A tryptophan on a helix of SecB, the preprotein translocase subunit from Bifidobacterium, is the landmark of this site, which also takes in neighbouring strands, loops and an acidic helix. The binder is a nanobody. Nothing here has been measured: both the structures and the effects of the swaps come from a prediction model.

The target sequence is: MTERNLVSQFRQTESSASVKWLGADDDDVRYAMRVNFATSPTNTKSSHTLLLKTTVAFIRYSSVDELDKQSDSAIDAESVFFVEATTAEANAYELVAELWPVIRWAVLTQVNLLGKDMSRWLPVRISATDIVAD

The starting nanobody is: QVQLQESGGGLVQAGGSLRLSCAASGSISRNIVLGWYRQAPGKQRELVAVIMFDRPDYADSVKGRFTISRDNAKNTVYLQMDSLRPEDTAVYYCNARHLQRNSPRYWGQGTQVTVSS

Numbering runs sequentially along each chain, with no antibody scheme. At the outset, CDR1 lies against target R34, V35 and D130, while CDR2 reaches from the strand around M33 to the tryptophan, W121. CDR3 and the framework meet the target helix carrying V64, L67 and D68.

We begin with A59V in CDR2, where the alanine only grazes target V64. The mutant comes out behind in the prediction. Valine does rest against V64, but binder N31 loses its packing with target R34 and V35, so the extra bulk may shift the nanobody at the expense of CDR1.

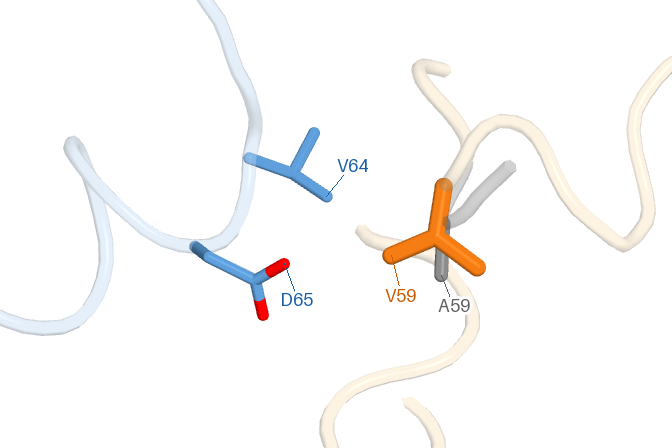
A59V beside target V64 and D65, with the old side chain gray, the new one orange and target residues blue. The close-ups each come from a single predicted structure, whose polar contacts are dashed; some don't hold up in repeat predictions, and the text doesn't count them.

S29N swaps a CDR1 serine that lies against target D130. Predicted binding is essentially unchanged, and serine stays. The asparagine merely brushes target T129 and D130, and binder L99 loses touch with target L67, apparently at little cost.

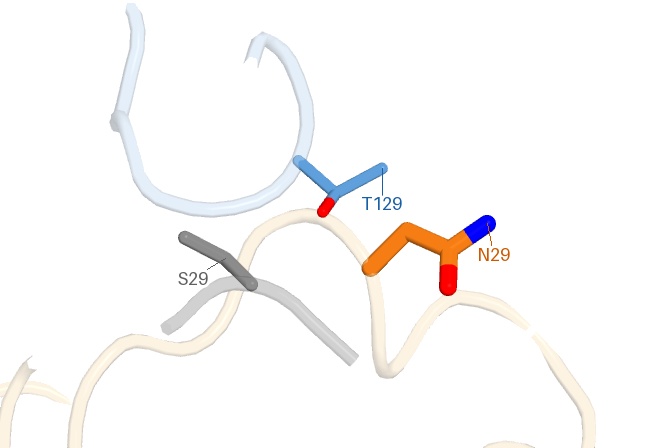
S29N near target T129, with the old binder laid onto the new pose.

In CDR2, R55 leans on target W121 and hydrogen-bonds to the backbone of target Y31. The swap R55V is predicted to destabilize the complex. Valine makes no lasting contact, probably because it is too short to reach the tryptophan, and its side chain cannot donate a hydrogen bond.

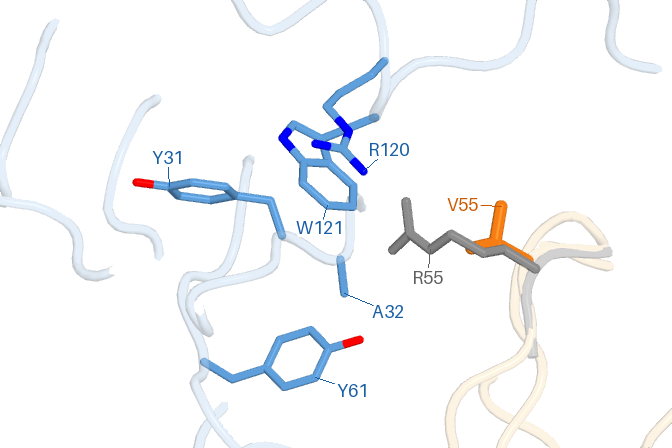
R55V among target Y31, R120 and W121.

R55N puts a polar amide in place of that same arginine, with its links to Y31 and W121. This mutant is also predicted to bind more weakly. Asparagine finds no stable partner, and binder F53 comes away from target I126. Together, the two swaps suggest that polarity alone is insufficient and the position needs arginine's reach.

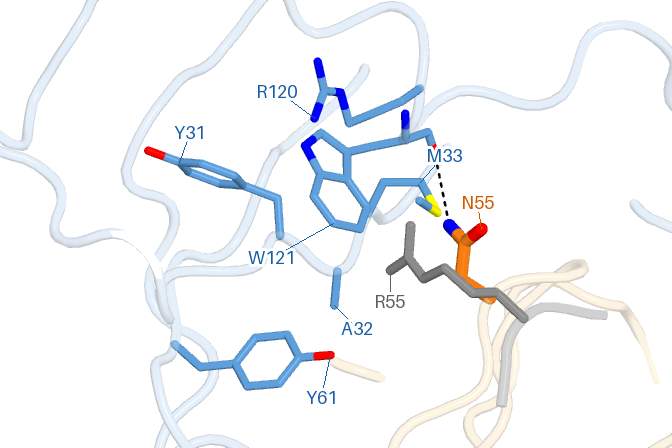
R55N with target Y31, M33, R120 and W121.

H98E puts an acid in CDR3, where the histidine touches target V132. The prediction is about level with the starting design, which remains the current lead. Glutamate has no consistent contact, so the histidine's packing seems to contribute little.

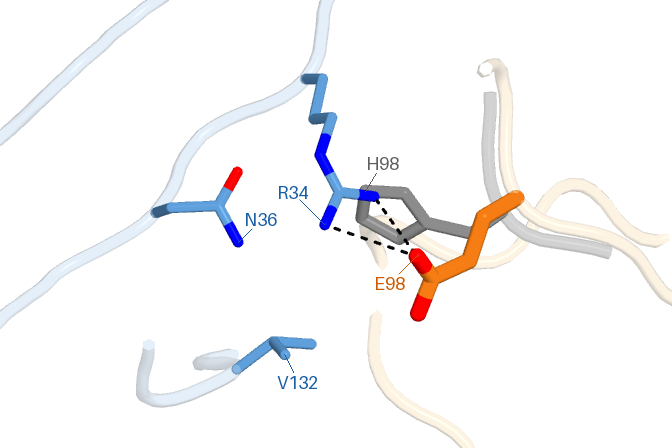
H98E near target R34, N36 and V132.

Further along CDR3, Q100L replaces a glutamine that only skims target R34 and S71. It is predicted to bind more tightly and becomes the current lead. Leucine settles against target I59, S71, D72 and S73. Covering that surface with a nonpolar side chain plausibly outweighs the losses, which include binder R101's salt bridge to target D72 and binder R97's hydrogen bond to the target L67 backbone.

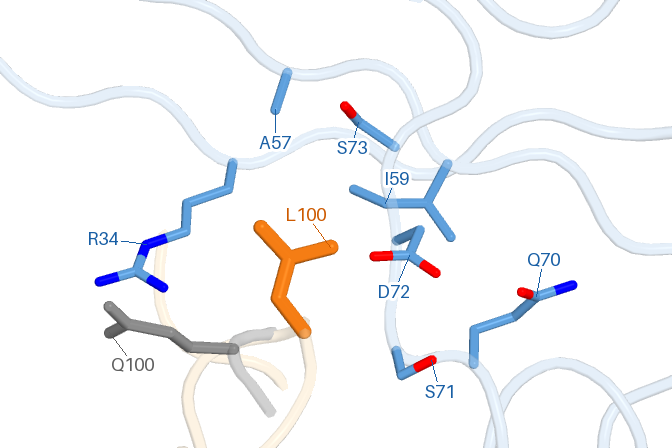
Q100L with target R34, I59, S71, D72 and S73.

The double mutant L100P and R101F changes that leucine, on its I59 and S71 to S73 patch, along with an arginine that now lacks a steady partner. It is predicted to bind worse than the current lead. Proline touches target R34 and phenylalanine target L67, but binder L99 leaves L67 and binder N31 loses its hydrogen bond to the target V35 backbone. Proline may constrain the loop, or the ring may displace L99; the two effects cannot be separated.

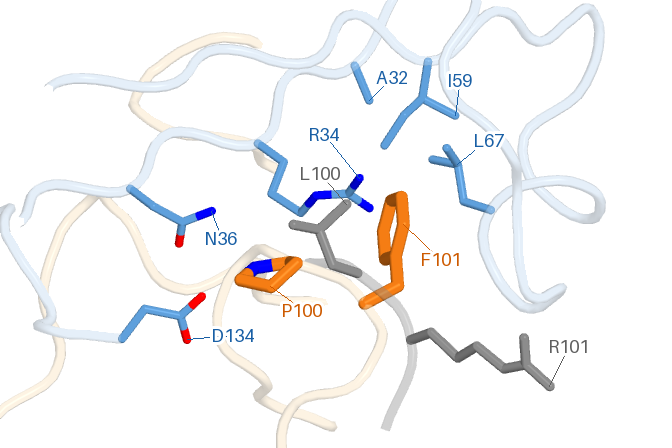
L100P and R101F near target R34, I59 and L67, with the old binder laid onto the new pose.

R30M swaps the binder's CDR1 arginine, which rests on target D130 and forms a salt bridge with it. The change is predicted to stabilize the complex and joins Q100L in the current lead. Methionine contacts target M33, V35, I126 and D130, and its backbone hydrogen-bonds to that of D130. Binder S29 also gains a hydrogen bond to target D134, though binder L100 slips off target I59. The patch beside the aspartate is largely hydrophobic, and filling it appears to be worth more than pairing the charge.

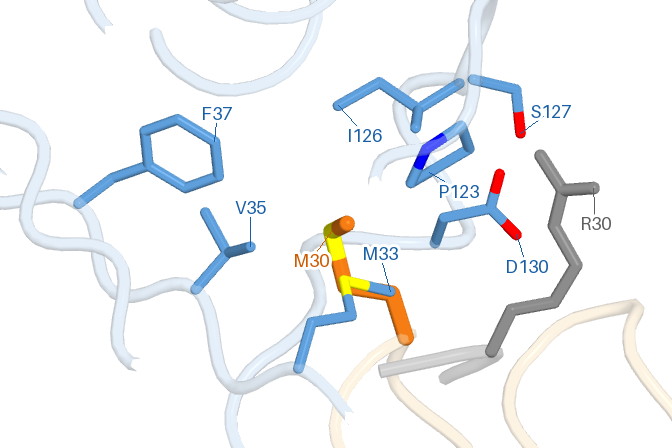
R30M among target M33, V35, I126 and D130.

S103N alters a CDR3 serine with no regular contact on the target. It comes out even in the prediction and is not kept. Asparagine is just as unengaged, which probably explains the indifference.

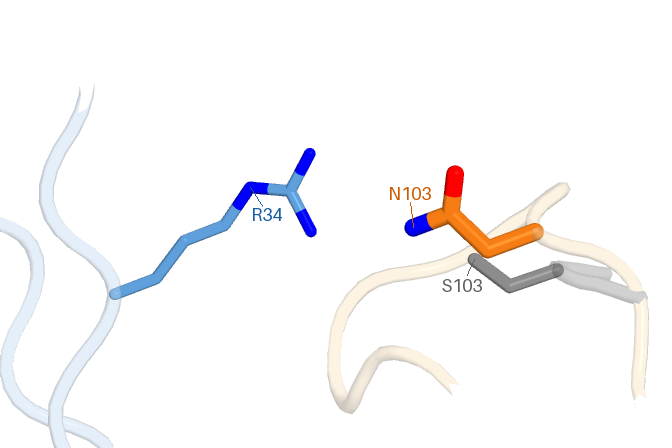
S103N near target R34.

L99A trims the CDR3 leucine that sits against target I59 and L67. The mutant is predicted to bind far more weakly. Alanine holds neither contact, and no other losses appear, which suggests that the leucine is an important hydrophobic anchor between the target's strand and helix.

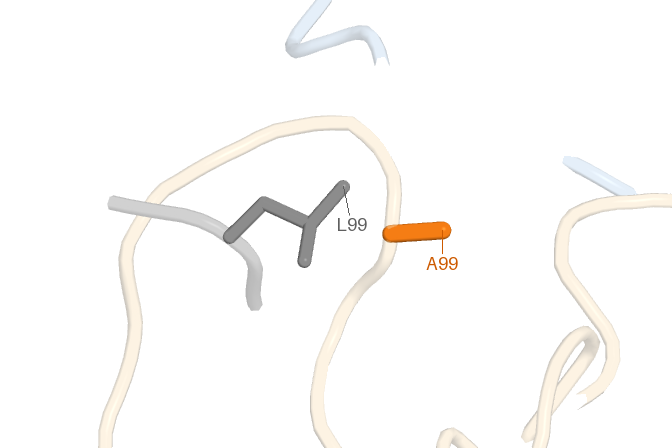
L99A, with the old binder laid onto the new pose.

N31Q and I32H come together in CDR1. The asparagine lies along target R34 and V35 and hydrogen-bonds to N36 and the V35 backbone, while the isoleucine touches target D134. The pair comes out behind in the prediction. Glutamine retains only the V35 contacts, histidine has no steady partner, and binder M30 loses target M33 and V35. The loop probably seats less well, though either swap could be responsible.

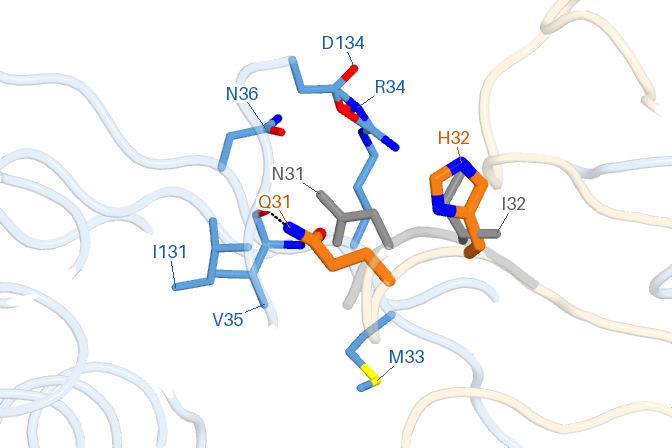
N31Q and I32H with target R34, V35, N36 and D134.

F53A removes the CDR2 ring that contacts target M33, P123, I126 and D130. This is predicted to destabilize the complex severely. Alanine barely reaches M33, and more distant contacts go too, including binder L99's with target L67. The ring likely both fills the hydrophobic patch and steadies the whole pose.

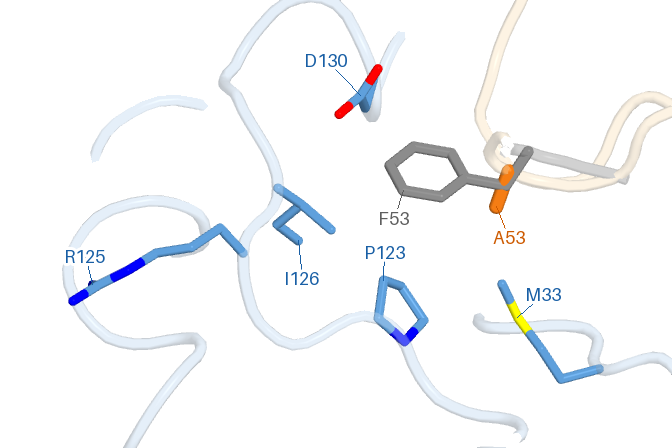
F53A among target M33, P123, I126 and D130.

Y58F takes the hydroxyl off a CDR2 tyrosine in glancing contact with target V64. Predicted binding hardly moves, so the current lead keeps tyrosine. Phenylalanine brushes V64 in the same way, implying that the hydroxyl does little at the interface.

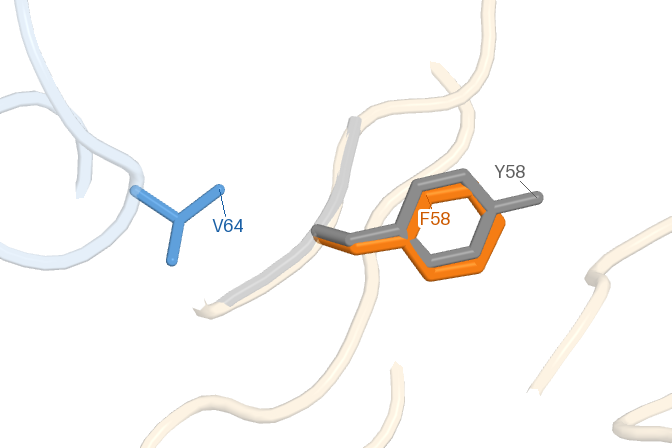
Y58F beside target V64.

M30F puts a ring where the binder's methionine meets target M33, V35, I126 and D130. It is predicted to bind worse. Phenylalanine keeps the same partners and the backbone hydrogen bond, so the contacts do not explain the result. Perhaps a flexible, uncharged chain fits here more comfortably than either a rigid ring or arginine.

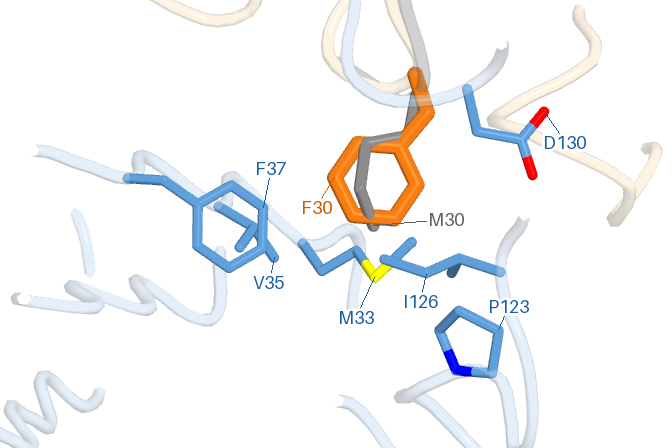
M30F with target M33, V35, I126 and D130.

M52Q and P104A pair a CDR2 swap with one in CDR3. The methionine lies against target A32, Y61 and L67, while the proline has no sustained contact. This mutant comes out ahead in the prediction, and both swaps are kept. Glutamine rests on target M33 and hydrogen-bonds to its backbone, whereas alanine stays unengaged. Among other shifts, binder R97 gains a hydrogen bond to the target Q70 backbone and binder R55 loses its bond to Y31. An amide satisfying a strand's backbone is an attractive explanation, but removing the proline could also let CDR3 adjust, and neither swap is tested alone.

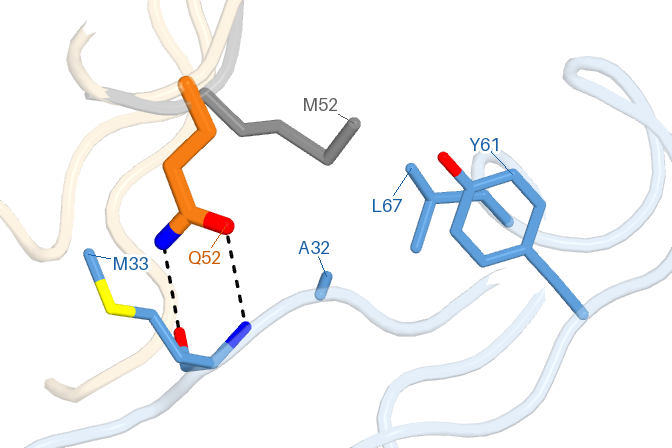
M52Q among target A32, M33, Y61 and L67.

The best design overall carries R30M, M52Q, Q100L and P104A. It is predicted to bind far better than the start, with a confidently modelled interface.

Its sequence is: QVQLQESGGGLVQAGGSLRLSCAASGSISMNIVLGWYRQAPGKQRELVAVIQFDRPDYADSVKGRFTISRDNAKNTVYLQMDSLRPEDTAVYYCNARHLLRNSARYWGQGTQVTVSS

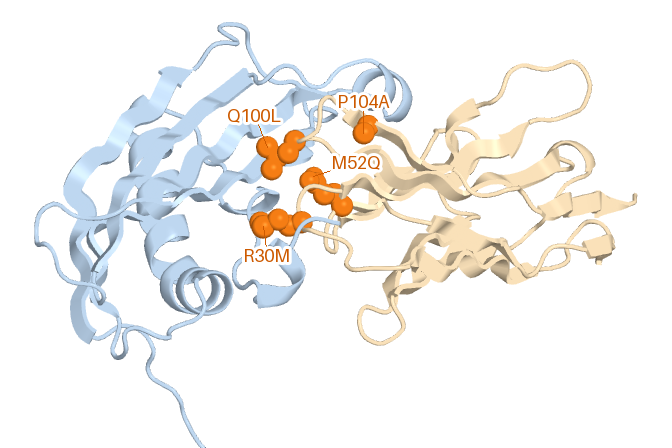
The whole final complex, with the target pale blue, the binder pale orange and side chains that differ from the start as orange spheres.

What the predictions favor against this target is well-fitted hydrophobic packing supported by hydrogen bonds to its backbone. The patch around target M33 and I126 suits a large ring at binder position 53 and a flexible methionine at 30. CDR3 does best with leucines at 99 and 100, although their partners shift, and both end up against target R34. Among the binder's polar residues, the predictions favor a long arginine at 55 to reach target W121 and, on the less certain evidence of paired swaps, asparagine at 31 and glutamine at 52 for the backbone of target V35 and M33. Binder Y37 and R105 engage target D68, and binder D57 pairs with target R30, in both the starting and final models, but no swap tests them.

Binder positions 29, 58, 98 and 103 tolerate the swaps tried without predicted gain. The predictions argue most strongly against cutting binder F53 or L99 down to alanine, and also against shortening R55, placing phenylalanine at 30 or valine at 59, and combining proline at 100 with phenylalanine at 101.